Side-chain substitutions in an antibody Fv designed against an archaeal PilT protein

The target, a PilT protein from Archaea: MKFIDTVTLFAGFFVDEKHHVKAKEVVAAIAEGKVRDAVYSDYVLDELLTLARAKKGAAVSNEILEEIANSEIKMEKVEQRHLSLAMELFKSYEKLSFTDCTTVALMLDLGIKEIYSFDKGFDSVAKIVRLEEL

The starting Fv: VH: EVQLVESGGGLVQPGGSLRLSCAASGFTISLVIMHWVRQAPGKGLEWVAYIEAYRGITSYADSVKGRFTISADTSKNTAYLQMNSLRAEDTAVYYCAREPYLYYGLLKYWGQGTLVTVSS VL: DIQMTQSPSSLSASVGDRVTITCRASQSIYNKLAWYQQKPGKAPKLLIYSAKRLNSGVPSRFSGSRSGTDFTLTISSLQPEDFATYYCQQGSYNSVTFGQGTKVEIK

Modelled complex:
């Protein structure tokens, strides 16, 4: 089971992103079910859709919502126990966003060791392996 | 709302040229892959070409290679199909179509088409 | 180049019938197979993508399946609005190919 962060999803959706080609290969394979057991979280969804609305507008962000909701990518919920750990991680990992910290907390809880991400901040987390491609 | 509106179809003589336009709204054309698909009267769908405008990547069906050129003008949010050396077998309704963001090679959104007739 | 062999080329059916249309790819395309419905004078409409996933707004009587390189579109109970021509389409990286179509006519 592997996690997918916001930046990877966003780059997979939009051709003008620096990492688009690598991200699209990952995201499309997962969305189509070729790569099984890949997840994101409700906090990642919030961040993704908020960013898409800000950068691309309502019509595009509504389309993104429909596409991800109808995909094979499974959404995990951030619970109170994850938030509690994320608040502590946020103080310790200055290069990680709060959403990134909820991602780390969720990965530790679910035993997920690998994340598709272009954010090198995850390299500072000893139990997590960052992947940039399939 | 995603909309695609083709224009520029009409009657043209063999050996002539025609440029089709696909005006897009509800999205930015440089952010997606655009396609042209044609359908001769009473026949099936035939893929013609695609463009990924941001990276300048194009591809063509063998039947049109060297004669047709797909392009995009991002300032006008419009894709084009330049058709040269037209033949009778190019007579068809020409559709533009757009991929979604998440999937490759899927034609989710279609225009209503424009008719090209190649005859004497 | 990937060839899509669609069958039958036409069929006659009555309202309420179960209709099955098949496509075979000449090589592995995994699940990158779409089904379209087209009515006369209209653009094609996406029904199914990724072999079995219904596009938004498509009735649940439509379903898709895959067995290796063989793909099936099923209409469980044919309705009057389902008389149309159906196309399969493979969409691999940098390649798009349609089947020749199946015309579903009223018996």
């Amino acid at each position: 089971m592997k996690f997918i962060d916001t930046v990877t999803l966003f780059a997979g959706f939009f051709v003008d992103e620096k990492h688009h080609v690598k991200a699209k290969e990952v995201v499309a394979a997962i969305a189509e079910g070729k790569v099984r057991d890949a997840v994101y979280s409700d906090y990642v969804l919030d961040e993704l859709l908020t960013l898409a609305r800000a950068k691309k507008g309502a019509a595009v962000s509504n389309e993104i919502l429909e596409e991800i909701a109808n995909s094979e990518i499974k959404m995990e919920k951030v619970e109170q126990r994850h938030l509690s750990l994320a608040m502590e991680l946020f103080k310790s990992y200055e290069k990680l966003s709060f959403t990134d910290c909820t991602t780390v907390a969720l990965m530790l809880d679910l035993g997920i060791k690998e994340i598709y991400s272009f954010d090198k901040g995850f390299d500072s987390v000893a139990k997590i392996v960052r992947l940039e491609e399939l | 709302e995603v909309q695609l509106v083709e224009s520029g179809g009409g009657l043209v003589q063999p050996g002539g040229s025609l440029r089709l336009s696909c005006a897009a709204s509800g999205f930015t054309i440089s952010l997606v892959i655009m396609h042209w698909v044609r359908q001769a009267p009473g026949k099936g769908l035939e893929w013609v070409a695609y463009i990924e405008a941001y990276r300048g990547i194009t591809s063509y069906a063998d039947s049109v290679k060297g004669r047709f050129t797909i392009s995009a003008d991002t300032s006008k949010n419009t894709a084009y199909l330049q058709m040269n050396s037209l033949r009778a077998e190019d007579t068809a309704v020409y559709y533009c179509a757009r991929e979604p963001y998440l999937y490759y090679g899927l034609l989710k959104y279609w225009g209503q088409g424009t008719l090209v007739t190649v005859s004497s | 180049d990937i060839q899509m062999t669609q069958s039958p080329s036409s069929l006659s059916a009555s309202v309420g019938d179960r209709v099955t249309i098949t496509c075979r790819a000449s090589q592995s395309i995994y699940n990158k197979l779409a089904w379209y419905q087209q009515k006369p004078g209209k653009a094609p409409k996406l029904l199914i993508y990724s072999a079995k996933r219904l596009n938004s707004g498509v009735p649940s009587r439509f379903s898709g399946s895959r067995s290796g390189t063989d793909f099936t579109l099923t209409i469980s109970s044919l309705q009057p609005e389902d008389f149309a021509t159906y196309y399969c389409q493979q969409g691999s990286y940098n390649s798009v190919t349609f089947g020749q179509g199946t015309k579903v006519e009223i018996k």

HC and LC mark the binder's heavy and light chains, each numbered sequentially as shown and not by an antibody scheme. All structures and binding effects here were predicted by computer, and none was measured.

The site took in a loop carrying target F14, V15 and D16, a helical stretch from target K24 to E32, and an acidic run of target E63, E66 and E67, with E72 in the loop beyond. In the starting model, HC Y101 and L102 of CDR-H3 lay on a largely hydrophobic patch around target F13, while HC R98, K108 and Y109 met the acidic run. CDR-H1 and CDR-H2 covered target V15, CDR-L1 reached target E32 to K34, and CDR-L2 reached target N70 to E72. Each step was built on and compared with the reference, meaning the best design up to that point.

1. HC R98->H in CDR-H3, when compared with the starting reference, produced much looser predicted binding. The arginine had formed a salt bridge with target E63, and the histidine variant could not be placed reliably on the target. Histidine is shorter and mostly uncharged at neutral pH, so it probably lacked both the reach and the charge to pair with that glutamate. The arginine was kept.

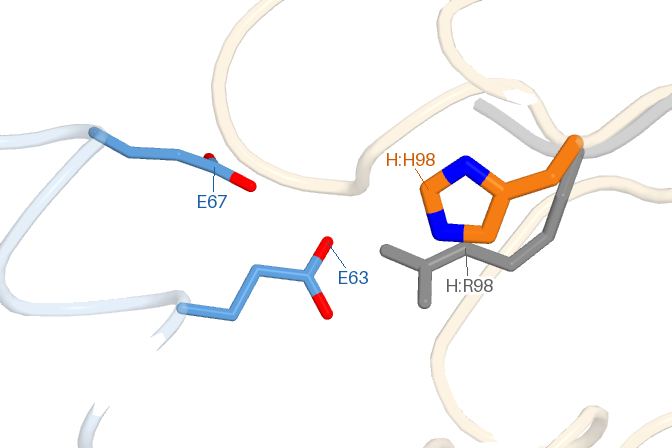
HC R98->H overlaid on the reference pose near target E63 and E67, with the old side chain in gray, the new one in orange and target residues in blue. These views use one predicted model apiece and draw its polar contacts as dashes; the text counts only contacts that most of the models share.

2. It seemed from the modelling that HC Y54->F left affinity for the target far lower. This CDR-H2 tyrosine had rested against target V15 and D16, and no convincing complex emerged with phenylalanine. Only the hydroxyl was removed, which suggested that some polarity on the ring mattered beside the aspartate. The tyrosine had shown no hydrogen bond to the target, though, so the contacts did not explain the size of the loss. The substitution was dropped.

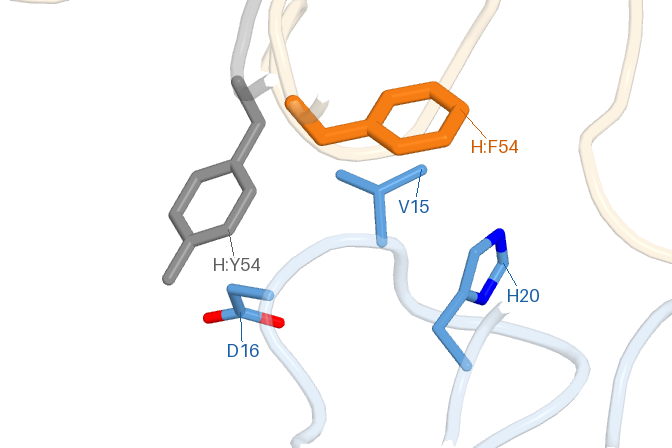
HC Y54->F overlaid on the reference pose, with target V15, D16 and H20.

3. In the presence of LC S50->D and LC R53->G, predicted binding appeared diminished. In CDR-L2, LC S50 had only grazed target E32, whereas LC R53 had hydrogen-bonded to the backbone of target N70 and S71 and formed a salt bridge with target E72. The variant's binding geometry was uncertain. Putting a carboxylate near a glutamate could have hurt, as could stripping away the arginine side chain, and the two effects could not be separated. Neither substitution was kept.

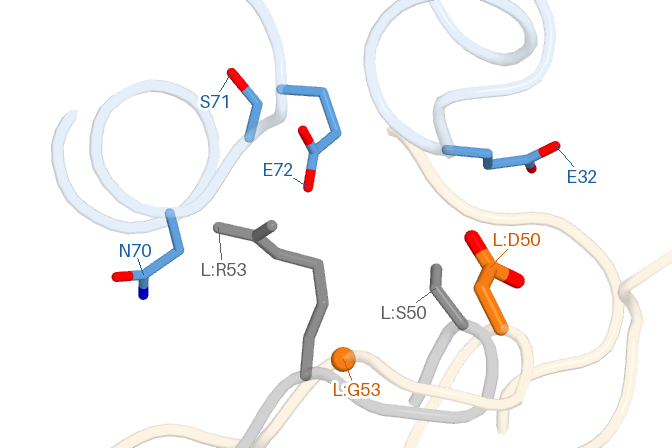
LC S50->D and LC R53->G, with target E32, N70, S71 and E72.

4. The binder with HC L31->V was predicted to underperform the reference by a wide margin. The CDR-H1 leucine had lain against target V15, D16 and K56, and valine gave no dependable bound structure. Although both are hydrophobic, valine is one carbon shorter and branches next to the backbone, so it may have been unable to span the same surface. Leucine stayed.

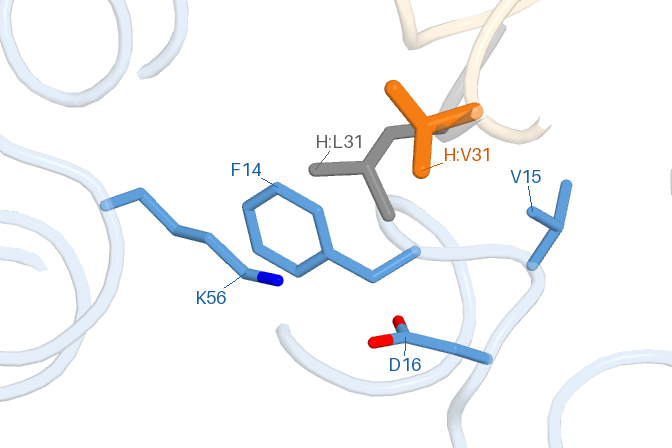
HC L31->V, with target F14, V15, D16 and K56.

5. Given HC Y101->M, computed binding dropped. The tyrosine had been central to the interface, fitting against target F13, F14, V60, E63, I64 and E67, with backbone hydrogen bonds to target K24 and E67. Where the methionine variant sat was unclear. A slim, flexible side chain was presumably a poor replacement for a broad ring beside the target's phenylalanines, and the reference stood.

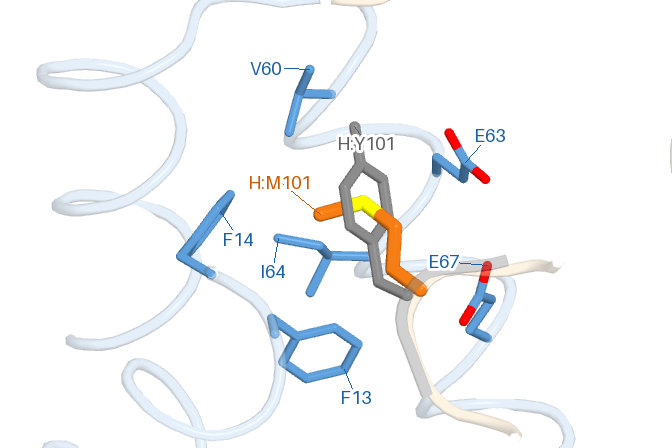
HC Y101->M among target F13, F14, V60, E63, I64 and E67.

6. Compared with the reference, HC R98->L produced far looser binding in the prediction and was discarded. Leucine could not replace the salt bridge to target E63, and the model settled on no clear arrangement. Together with step 1, this suggested that the position needed a long, positive side chain, since neither a polar ring nor a hydrocarbon had served.

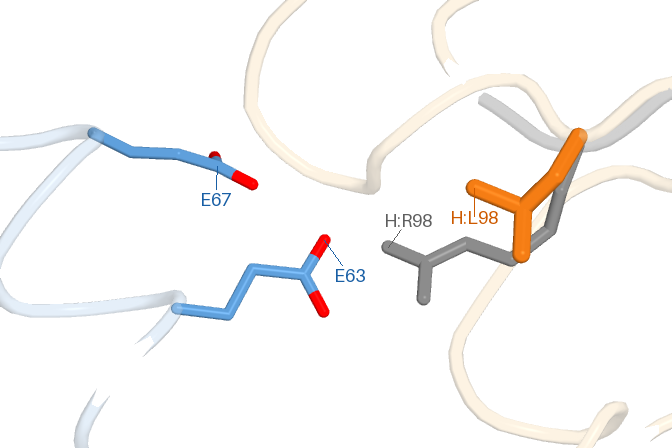
HC R98->L overlaid on the reference pose, with target E63 and E67.

7. HC Y54->H seemed to leave predicted affinity about where it was. Histidine lay against target V15 and D16 just as tyrosine had, although HC L31 lost its packing against target V15. Histidine and tyrosine both offer a ring with a polar group, which phenylalanine lacks, so this supported the reading of step 2. With no clear gain, the reference kept its tyrosine.

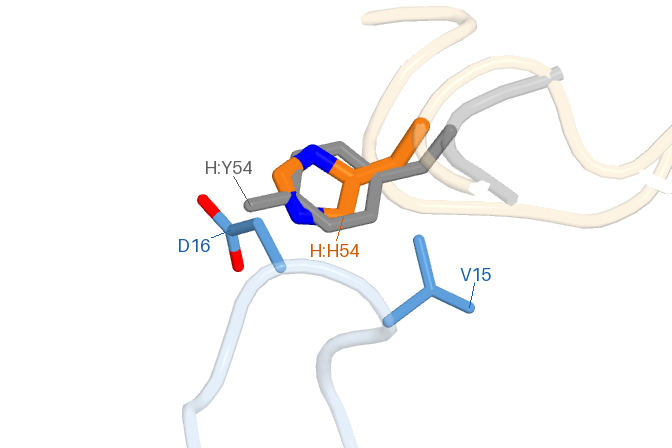
HC Y54->H beside target V15 and D16.

8. With HC Y104->R and LC R53->T present, modelled binding appeared diminished. HC Y104 in CDR-H3 had leaned on target K24, and LC R53 had engaged target N70 to E72. No trustworthy contacts could be read for the variant. The new arginine might have been repelled by target K24, or the salt bridge to target E72 might have been missed, but neither substitution could be blamed individually. Both were set aside.

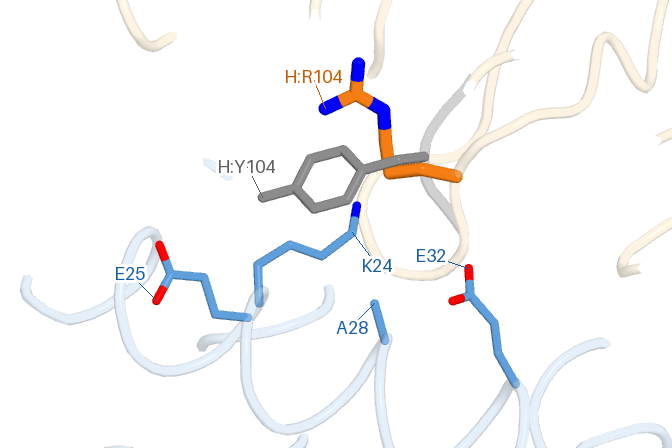
HC Y104->R overlaid on the reference pose, with target K24, E25, A28 and E32.

9. The binder carrying HC L31->P, HC R98->D and LC Y30->G greatly underperformed the reference in the calculation and was not taken forward. It had no well-defined position on the target. Proline replaced the leucine beside target V15, aspartate put a negative charge where arginine had paired with target E63, and glycine removed a CDR-L1 tyrosine that had hydrogen-bonded to the backbone of target G33 and K34. Steps 1 and 6 made the charge reversal a likely contributor, though any of the three could have done damage.

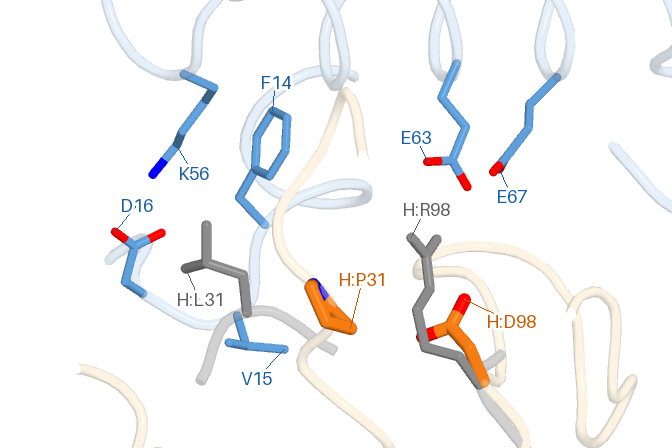
HC L31->P and HC R98->D overlaid on the reference pose, with target F14, V15, D16, K56, E63 and E67.

10. Given HC S30->P, predicted binding dropped sharply. This CDR-H1 serine had merely brushed target V15, yet the proline variant yielded no reliable complex, so lost contact hardly explained the result. Proline restricts the backbone and removes its amide hydrogen, which may have distorted the loop that presented HC L31. Serine was retained.

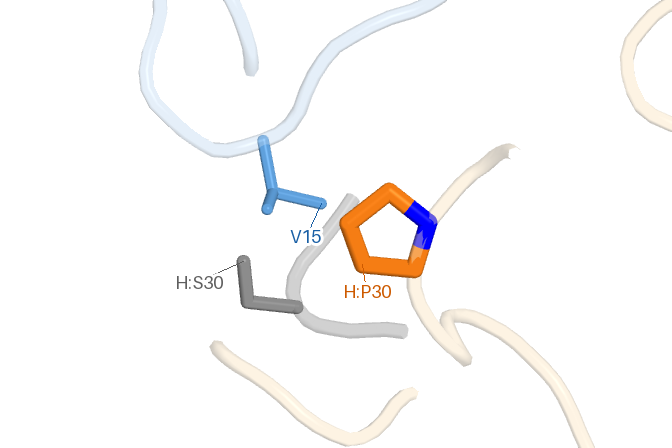
HC S30->P near target V15.

11. HC Y103->K with HC K108->R, set against the reference, produced much looser computed binding. HC Y103 had covered target A31 and E32, and HC K108 had formed a salt bridge with target E66. The variant could not be positioned with confidence. Losing the aromatic surface or fitting in the bulkier arginine may have been responsible. Either way, extra positive charge did not guarantee a gain at this acidic site, and the pair was dropped.

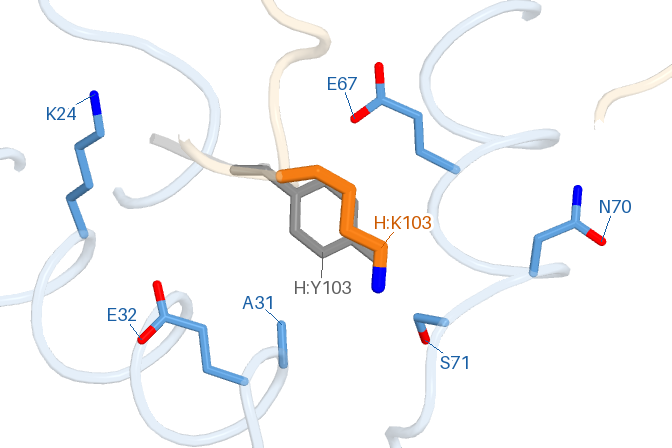
HC Y103->K, with target K24, A31, E32, E67, N70 and S71.

12. It seemed that HC Y109->A left predicted affinity much lower. At the end of CDR-H3, the tyrosine had both packed against and hydrogen-bonded to target E63, the partner of HC R98. A methyl group offers neither that reach nor that hydroxyl, which probably explained why no convincing bound arrangement remained. The starting design was still the reference.

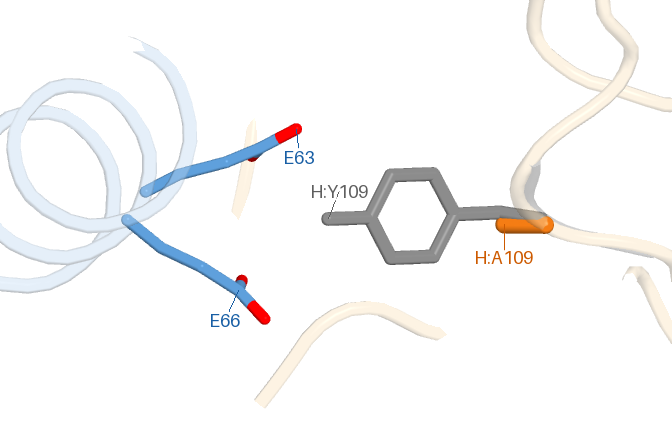
HC Y109->A overlaid on the reference pose, with target E63 and E66.

13. In the presence of HC Y104->E, predicted binding appeared greatly enhanced. Glutamate kept the packing against target K24 and added a backbone hydrogen bond with target E32, while LC R53 stopped packing against target S71. A carboxylate near the lysine might have helped, but no salt bridge was seen. Another possibility was that a slimmer, more flexible side chain let the loop settle better against the helix. This variant became the reference.

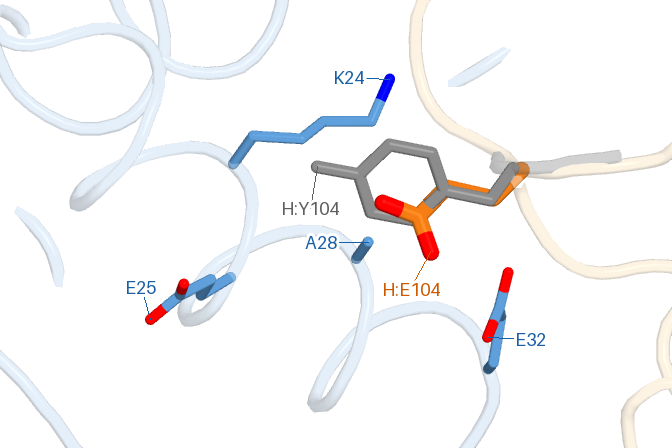
HC Y104->E, with target K24, E25, A28 and E32.

14. The binder with HC P100->S and LC R53->I was predicted to outbind the reference, and both substitutions were carried forward. The CDR-H3 proline had packed against target E67, which serine scarcely reached. LC I53 rested on target N70, giving up the arginine's hydrogen bonds and its salt bridge with target E72. Meanwhile HC K108 gained salt bridges with target E63 and E67. HC Y101 lost its packing against target E67, HC Y103 its packing against target E32, and HC Y109 its hydrogen bond to target E63. Removing the proline may have let CDR-H3 shift along the acidic helix, but neither substitution was tested alone.

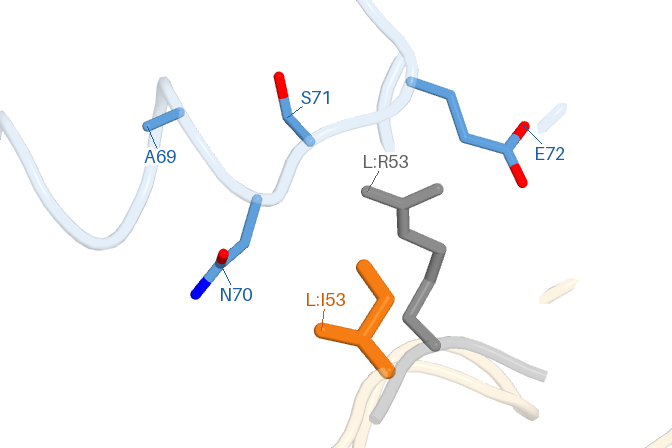
LC R53->I, with target A69, N70, S71 and E72.

15. Given HC S100->A, computed binding stayed roughly level. Alanine, like serine, made only glancing contact with target E67, and elsewhere LC S50 lost a hydrogen bond to the backbone of target A31. The hydroxyl at HC 100 apparently contributed little, with either small residue being acceptable. The reference kept serine.

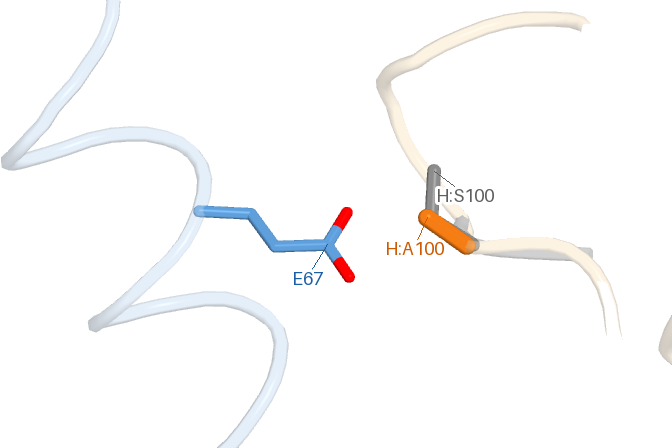
HC S100->A near target E67.

16. HC I33->L, HC E104->R and LC K32->N together produced tighter predicted binding than the reference, and all were kept. In the reference, HC E104 had sat close to the like charge of target E32. Arginine formed a salt bridge with that residue and packed against target A28. LC N32 still lay against target E32, with a hydrogen bond in place of the lysine's salt bridge, so the ionic pairing effectively passed from LC to HC. HC L33 lightly touched target V15, where isoleucine had made no consistent contact, and HC L31 gained a backbone-to-backbone hydrogen bond with target V15 while losing its packing against target D16. No single substitution could take the credit. HC R104 had also been part of the losing pair in step 8, so its value may have depended on the residues around it.

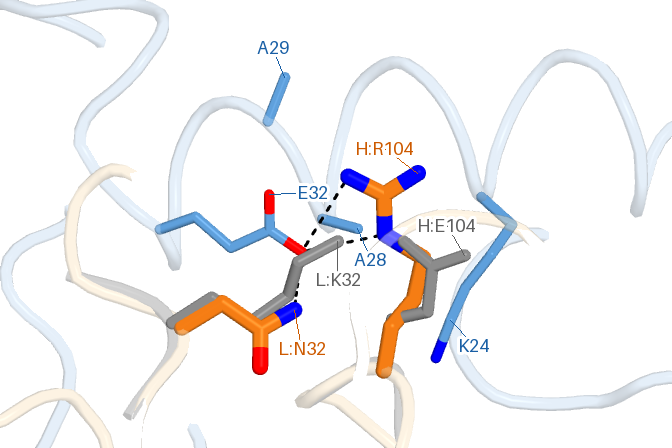
HC E104->R and LC K32->N, with target K24, A28, A29 and E32.

The best design overall came from step 16 and was predicted to bind far better than the start, with a confidently modelled interface. Its net substitutions were HC I33->L, HC P100->S, HC Y104->R, LC K32->N and LC R53->I.

Its sequence: VH: EVQLVESGGGLVQPGGSLRLSCAASGFTISLVLMHWVRQAPGKGLEWVAYIEAYRGITSYADSVKGRFTISADTSKNTAYLQMNSLRAEDTAVYYCARESYLYRGLLKYWGQGTLVTVSS VL: DIQMTQSPSSLSASVGDRVTITCRASQSIYNNLAWYQQKPGKAPKLLIYSAKILNSGVPSRFSGSRSGTDFTLTISSLQPEDFATYYCQQGSYNSVTFGQGTKVEIK

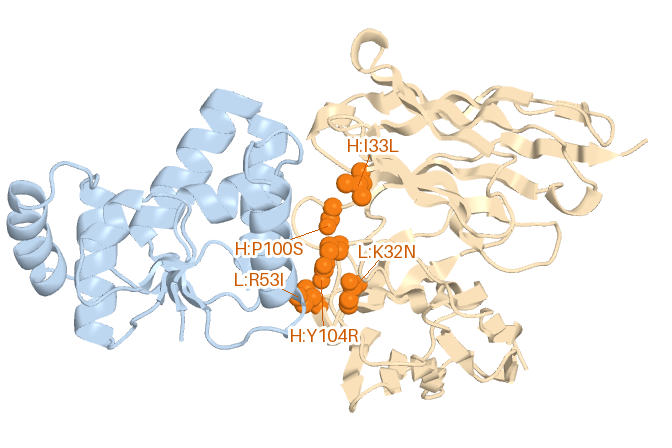
The whole final complex, with the target in pale blue, the binder in pale orange and the side chains that differ from the start as orange spheres.

Taken together, the predictions favored a hydrophobic centre flanked by partners for the target's glutamates. HC Y101 and L102 covered the patch around target F13, with tyrosine preferred to methionine at HC 101. The acidic helix was best met by arginine at HC 98 and tyrosine at HC 109, while HC K108 paired with target E63 and E67. The loop around target V15 favored leucine over valine at HC 31, and a polar ring, tyrosine or histidine, at HC 54.

Near target E32, the best model combined HC R104 with neutral, polar LC N32 and kept HC Y103 on target A31. Glutamate had also beaten tyrosine at HC 104, so a flexible side chain may have mattered there as much as a particular charge. A small residue at HC 100 did well alongside isoleucine at LC 53, which showed that the arginine there was replaceable in that setting. The predictions argued against removing the positive charge at HC 98, trimming HC Y109 to alanine, using phenylalanine at HC 54 or placing proline at HC 30.